Editing an antibody against a MoaD/ThiS family protein

The target is a MoaD/ThiS family protein from Gemmatimonadota, possibly a single domain of it. The site spans an exposed strand, its neighbouring strand and loops, and an adjacent helical stretch.

Target sequence: MTTPVRVFVNERPLEVPAGATARDAVRAADRGLERRLDDGSAYLTDGRGIRLAPETPLTAGSILRVVVTARQRIEGVDAHS

Starting antibody Fv: VH: QVQLVQSGAEVKKPGSSVKVSCKASGGSISDFAISWVRQAPGQGLEWMGWIVPGGGFTNYAQKFQGRVIITADESSNTAYMELNSLKSEDTAVYYCAKSSFVTVDGGIKQLDQRFDIWGQGTMVTVSS VL: DIVLTQTPLSLPVSLGDQASISCRSSQSLLNDSGNTYLHWYLQKPGQSPKLLIYKVSNRASGVPDRFSGSGSGTDFTLKISRVEAEDLGVYFCSQSYLGSTYTFGAGTKLELK

A model of the two together, with the target as the first chain:
Amino acid sequence: MTTPVRVFVNERPLEVPAGATARDAVRAADRGLERRLDDGSAYLTDGRGIRLAPETPLTAGSILRVVVTARQRIEGVDAHS
Amino acid sequence: QVQLVQSGAEVKKPGSSVKVSCKASGGSISDFAISWVRQAPGQGLEWMGWIVPGGGFTNYAQKFQGRVIITADESSNTAYMELNSLKSEDTAVYYCAKSSFVTVDGGIKQLDQRFDIWGQGTMVTVSS
Amino acid sequence: DIVLTQTPLSLPVSLGDQASISCRSSQSLLNDSGNTYLHWYLQKPGQSPKLLIYKVSNRASGVPDRFSGSGSGTDFTLKISRVEAEDLGVYFCSQSYLGSTYTFGAGTKLELK
């Protein structure tokens, strides 16, 4: 028996089943944010700002932040790459 | 059927604090979110913050950050809103309101952000 | 923050009139899942607000069908086909698009002429 847990995406509360991933929560909160994770215009962190993989399994009270990358500043930094 | 019943009217001096209660019946407060919304006389509605008691998570409107504390006591099925450093402009009716979680994707639920049940309101008067 | 602008702020009517109230959002309230997070509340004199319409056009339980909501993106309208005395009060639009914070319009007072 798996019990749903409460998690947060950019302060939006969700209730997810056991085994749900960070990507699942982001998609349910806002599909646009999920697409930004996929195209690289955003990245995912925990509540302390430490980067997480979208496949990370969630636990009760997981705090997720989707950080939208500033396109103009990021493109300027990566001009040679 | 969930009902929310709030504590009675209060008269406060500037600089003091108030703590308003919101008791739920017909359901457990651990199963939904409680928001606090206030209304100054003759004015519109102003959202103050919410709590999700099943983990004690809160979120506050920036205007009230640092002055408001929202708590819940699951054993008494009651949410509380405490507003500190009261000023005359804090004179208002304070409402609690609930939101439920609704299914949005593959068994995942999101807090439905409409307020479907409201308490009766608590008048807080701050006078010098 | 998302700003909601209601017009008019006061709407004097006679009973039986059609009434129309506008709410404009400073940004789109449509998410990528096709949901639009614009709601309407009615606050009758001396009462708590009550949910009237959710997600643009869905009537809450017990709300008469003379109330209808419409709109898309940033522009929304609440219509009352035939105003009754029980409809008098203040109408608020509200948004929950961000999911973590909420805002209300300033309100529209529906009152007898």

H: and L: mark heavy and light chain residues, numbered sequentially along each chain; residues without a prefix belong to the target. All structures and outcomes here are computed predictions, and no binding has been measured. Each design is compared with the reference, the best sequence so far, which is initially the starting antibody.

The first design changes N to G at position H:59 in CDR-H2, where the asparagine grazes E11. Predicted affinity falls, and the edit is dropped. Glycine has no steady target contact, though H:Q110 now meets R12. Removing the side chain may cost a weak polar interaction or loosen the backbone.

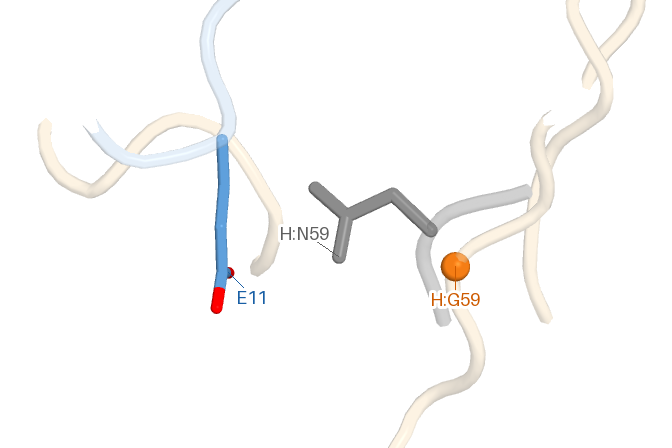
N to G at H:59 near E11, with the old side chain gray, the new one orange and target residues blue. In every panel, a dashed line is a polar contact in that particular model; a bond that most other predictions lack is treated as absent in the text.

In CDR-H3, H:D105 forms a salt bridge with R27 and rests against A28. With D to W at position H:105, predicted affinity rises, and this design becomes the reference. Tryptophan lies across D24, R27 and A28. Covering this helix surface with a broad ring probably outweighs an exposed salt bridge, for which water competes.

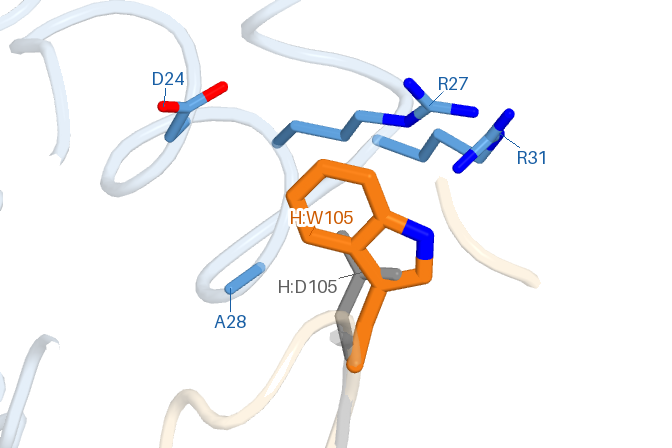
D to W at H:105, with D24, R27, A28 and R31.

Next comes Q to I at position H:110, replacing a glutamine that only brushes R12, P13, L14, A28 and A29. Predicted affinity rises, so the isoleucine is kept. It packs against R12, L14 and A29, while H:I108 leaves L14 and L:S33 loses a hydrogen bond to D30. A branched hydrocarbon likely suits this largely nonpolar spot between strand and helix better than an amide.

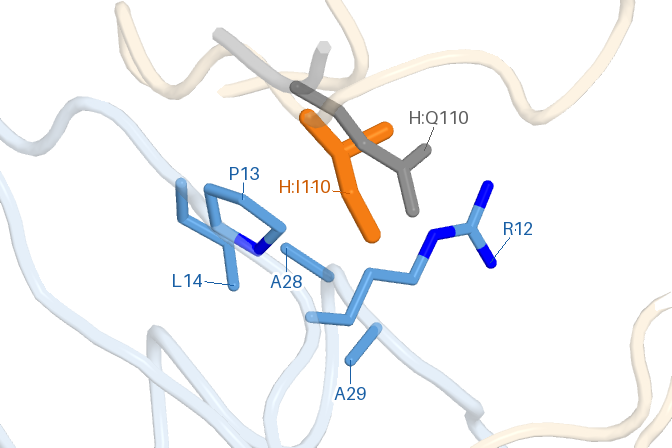
Q to I at H:110, with R12, P13, L14, A28 and A29.

One design pairs S to T at position L:33 with G to D at position L:34, both in CDR-L1. The serine skims D30, and the glycine has no steady contact. Predicted affinity holds level, and the reference stays. Threonine skims A28 through R31, and aspartate finds no partner. New contacts from L:D32 to R31 and L:S96 to R12 bring no net benefit.

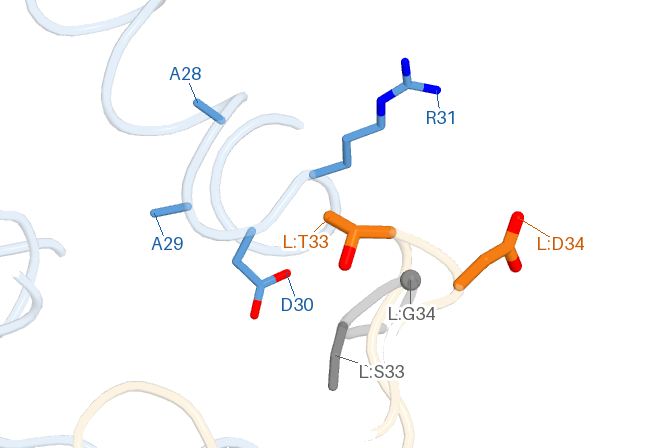
S to T at L:33 and G to D at L:34, with A28, A29, D30 and R31 and the old binder overlaid on the new pose.

H:K109 in CDR-H3 makes a backbone-to-backbone hydrogen bond with E15. Changing K to H at position H:109 makes predicted affinity fall sharply, so lysine stays. Histidine keeps that bond and adds packing against E15, and H:N59 gains a hydrogen bond to E11. These contacts do not explain the loss; lysine's positive charge near acidic E15 may matter.

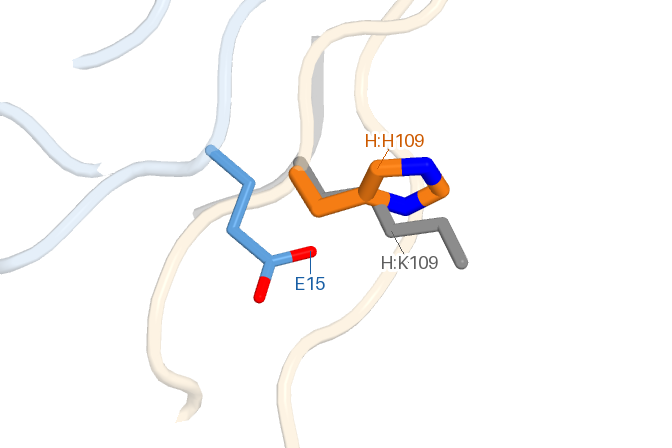
K to H at H:109, beside E15.

The next design combines D to S at position H:31 in CDR-H1 with Q to F at position H:113 in CDR-H3. The aspartate has no steady contact, and the glutamine lies against R12. Predicted affinity rises, and both edits enter the reference. Serine grazes R6, while phenylalanine covers R12 and P13. Elsewhere, H:S30 gains a backbone hydrogen bond to R6, H:W50 meets F8 and H:F57 meets G61. Aromatic rings pack well against arginine and proline, but neither edit can be credited alone.

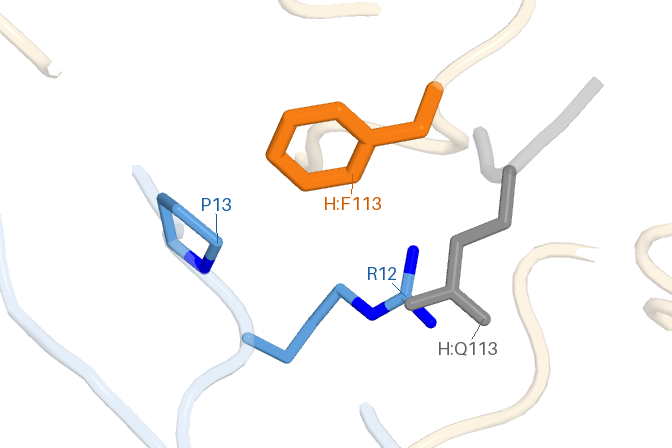
Q to F at H:113, with R12 and P13.

D to E at position L:32 comes with Y to R at position L:97 in CDR-L3. The aspartate sits against G32 and R35, forming a salt bridge with the latter; the tyrosine just reaches R12. Predicted affinity is little changed, and neither edit is kept. Glutamate retains the bridge and G32 contact, arginine only brushes R12, and L:L98 picks up A29. Either acid appears able to pair with R35.

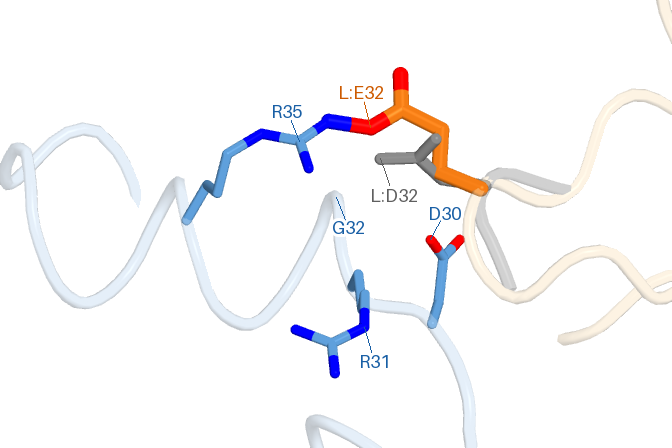
D to E at L:32, with D30, R31, G32 and R35.

G to M at position H:106, where glycine grazes P17, is tried with K to H at position H:109, the backbone partner of E15. Predicted affinity falls, and the pair is discarded. Methionine finds no steady contact, histidine again bonds and packs with E15, and L:D32 loses its bridge to R35. The earlier result makes histidine the likelier cause.

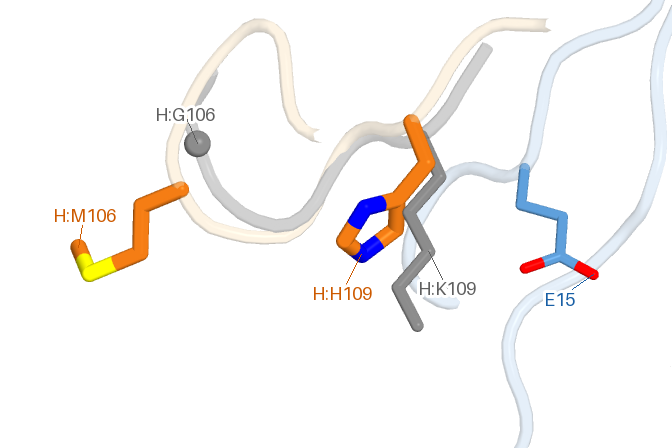
K to H at H:109 and G to M at H:106, with E15.

S to T at position H:30 alters a residue with a backbone hydrogen bond to R6. Predicted affinity stays about the same, and serine remains. Threonine keeps the bond, which is presumably indifferent to an extra methyl group.

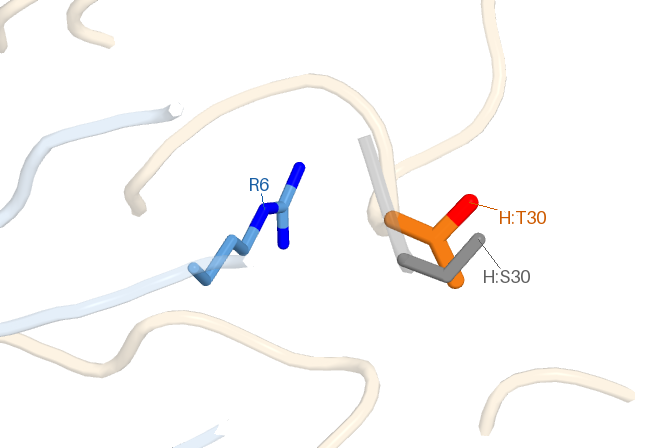
S to T at H:30, beside R6.

H:I108 in CDR-H3 nestles against V16, D24 and A28. After I to T at position H:108, predicted affinity hardly moves, and the reference stands. Threonine only skims E15, V16, P17 and A28, and H:W105 loses D24. The isoleucine's packing seems to contribute less than its appearance suggests.

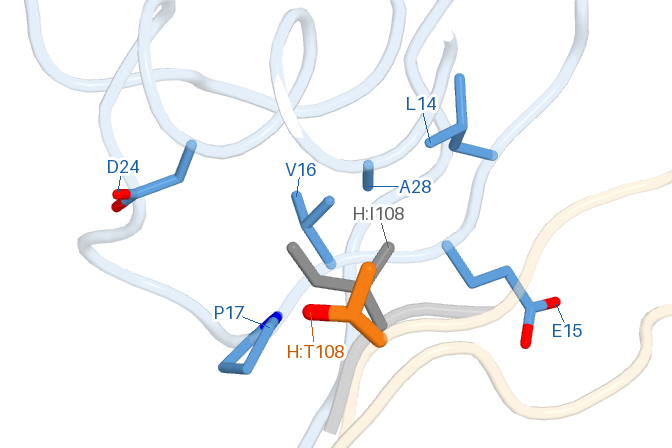
I to T at H:108, with L14, E15, V16, P17, D24 and A28.

S to Y at position L:96 in CDR-L3 replaces a residue with a backbone hydrogen bond to R12. Predicted affinity falls steeply, and the edit is rejected. Tyrosine merely grazes R12. H:L111 loses its backbone pairing with P13, H:W50 leaves F8 and H:F57 leaves G61. The ring is probably too bulky here and shifts the wider interface.

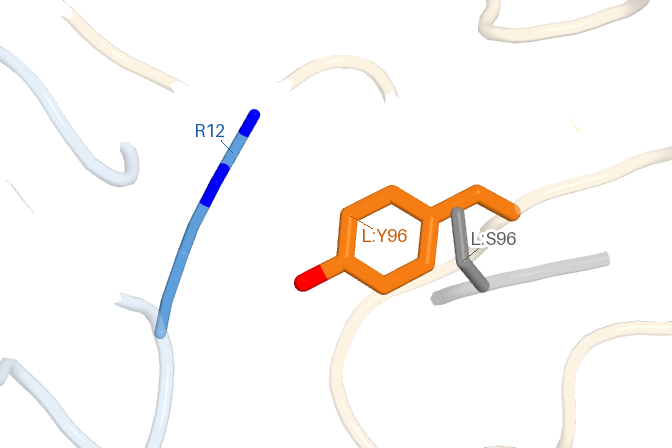
S to Y at L:96, beside R12.

In CDR-L1, L:N31 hydrogen bonds to the backbone of A29. With N to D at position L:31, predicted affinity falls, so asparagine stays. The bond disappears and the aspartate sits near D30, although L:S33 gains contact with R31. Exchanging a hydrogen bond donor for a repelling negative charge is the likely cost.

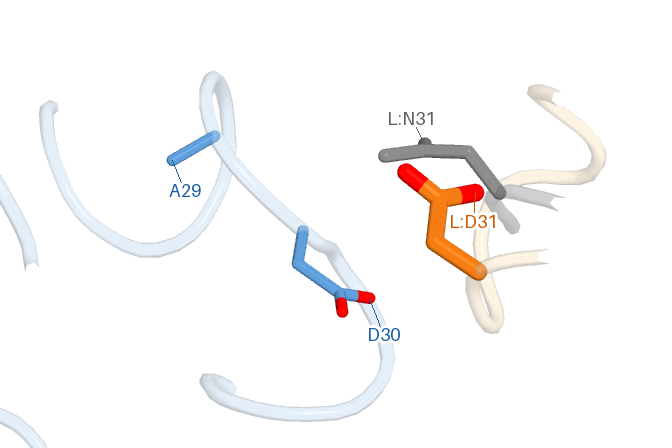
N to D at L:31, with A29 and D30.

W to F at position H:105 is paired with Y to F at position L:102 in CDR-L3. The tryptophan covers D24, R27 and A28, and the tyrosine brushes E11 and R12. Predicted affinity is essentially unchanged, and the reference is retained. H:F105 keeps R27 and A28, while L:F102 has no steady contact. L:S100 gains a backbone hydrogen bond to E11, and L:L98 leaves R12. A smaller ring may suffice at both positions, unless the effects cancel.

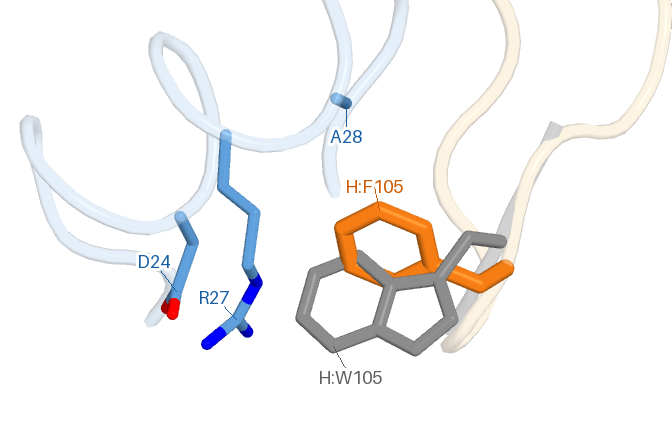
W to F at H:105, with D24, R27 and A28.

K to M at position H:109 again edits the residue whose backbone bonds to E15. Predicted affinity falls a long way, and lysine is retained. The complex cannot be modelled with confidence, so its contacts are unknown. Methionine is similarly long and flexible but uncharged, which, alongside the histidine results, suggests that the charge matters.

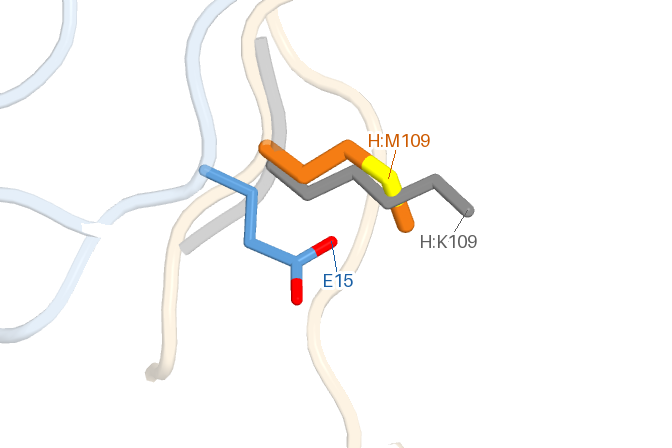
K to M at H:109, with E15.

Another design joins F to I at position H:57 in CDR-H2 with F to Y at position H:113. The first ring touches F8, G61 and I63, the second R12 and P13. Predicted affinity falls heavily, and both phenylalanines stay. Isoleucine keeps only F8, and tyrosine only R12. Backbone hydrogen bonds from H:S30 to R6 and L:S96 to R12 vanish, as does the H:W50 contact with F8. Shorter reach or a poorly accommodated hydroxyl could be responsible.

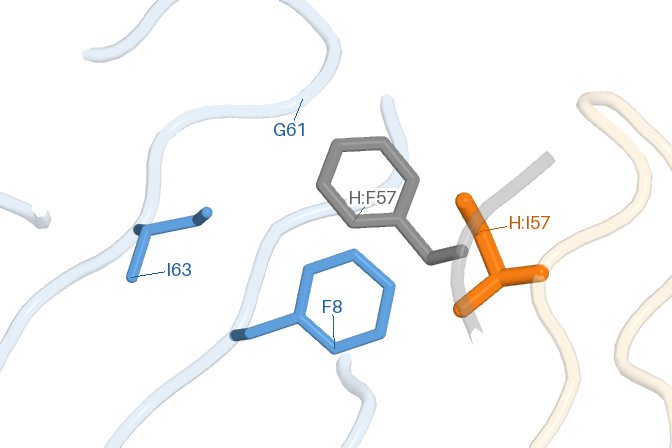
F to I at H:57, with F8, G61 and I63.

Y to S at position L:102 removes a ring that lightly touches E11 and R12. Predicted affinity falls, and the edit is set aside. Serine has no steady contact. Although L:S100 meets E11, H:W50 loses F8, H:F57 loses G61 and H:I110 loses R12. Since phenylalanine appears tolerated, the ring probably supports the surrounding loops.

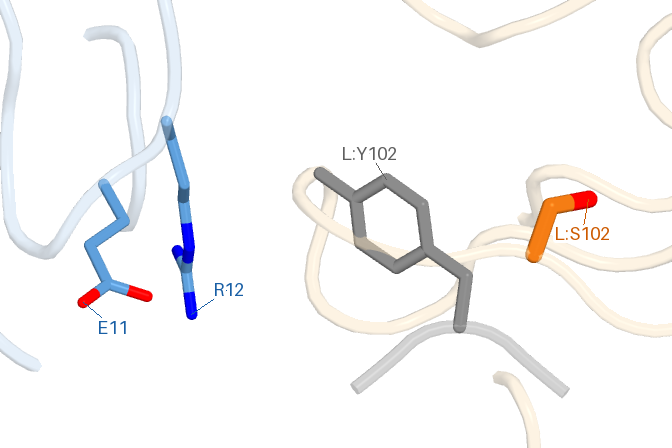
Y to S at L:102, with E11 and R12.

L to F at position H:111 in CDR-H3 accompanies G to T at position L:99 in CDR-L3. The leucine makes backbone hydrogen bonds with R12 and P13 and rests on P13; the glycine grazes N10. Predicted affinity falls markedly, and neither edit is adopted. Phenylalanine preserves the leucine's contacts, and threonine meets E11. H:F57 gains R6 and L:D32 bridges to R36, but H:S30 loses R6, H:W50 loses F8 and H:F101 loses P13. Added bulk at either position may displace the heavy chain loops.

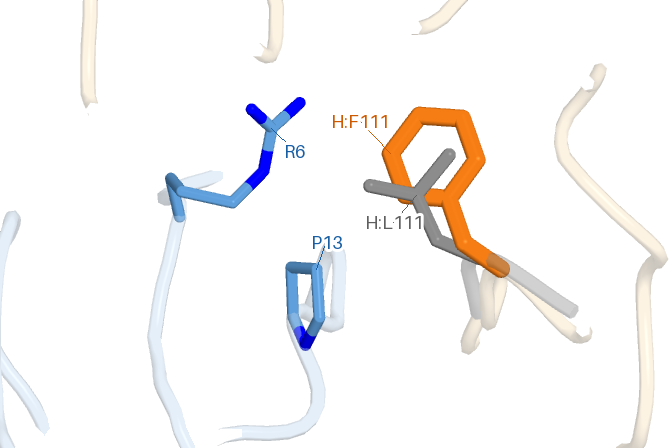
L to F at H:111, with R6 and P13.

The best design overall carries four heavy chain edits: D to S at H:31, D to W at H:105, Q to I at H:110 and Q to F at H:113. Its predicted affinity is far above that of the start, and its interface is modelled with confidence.

Final sequence: VH: QVQLVQSGAEVKKPGSSVKVSCKASGGSISSFAISWVRQAPGQGLEWMGWIVPGGGFTNYAQKFQGRVIITADESSNTAYMELNSLKSEDTAVYYCAKSSFVTVWGGIKILDFRFDIWGQGTMVTVSS VL: DIVLTQTPLSLPVSLGDQASISCRSSQSLLNDSGNTYLHWYLQKPGQSPKLLIYKVSNRASGVPDRFSGSGSGTDFTLKISRVEAEDLGVYFCSQSYLGSTYTFGAGTKLELK

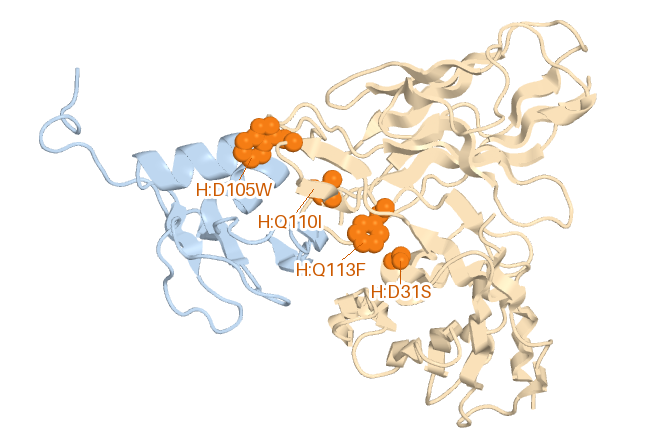
The final complex, with the target pale blue, the binder pale orange and side chains that differ from the start as orange spheres.

Against this target, the predictions favor a CDR-H3 that pairs with the exposed strand through the backbones of H:K109 and H:L111, with nonpolar side chains around it. They favor an aromatic ring at H:105 on the helix, isoleucine at H:110 against R12 and L14, and phenylalanine at H:113 over R12 and P13, though the last is adopted only together with H:S31. H:W50, H:F57 and H:F101 complete the modelled aromatic cover of the strands.

The light chain is best served by a neutral hydrogen bond donor at L:31, a small residue at L:96 and a ring at L:102, with either acid at L:32 facing R35. Threonine is tolerated at H:30 and H:108. The predictions argue against replacing H:K109, placing negative charge beside D30, stripping H:59 to glycine, or crowding the region around R12 and P13, as larger residues at L:96 or jointly at H:111 and L:99 appear to do.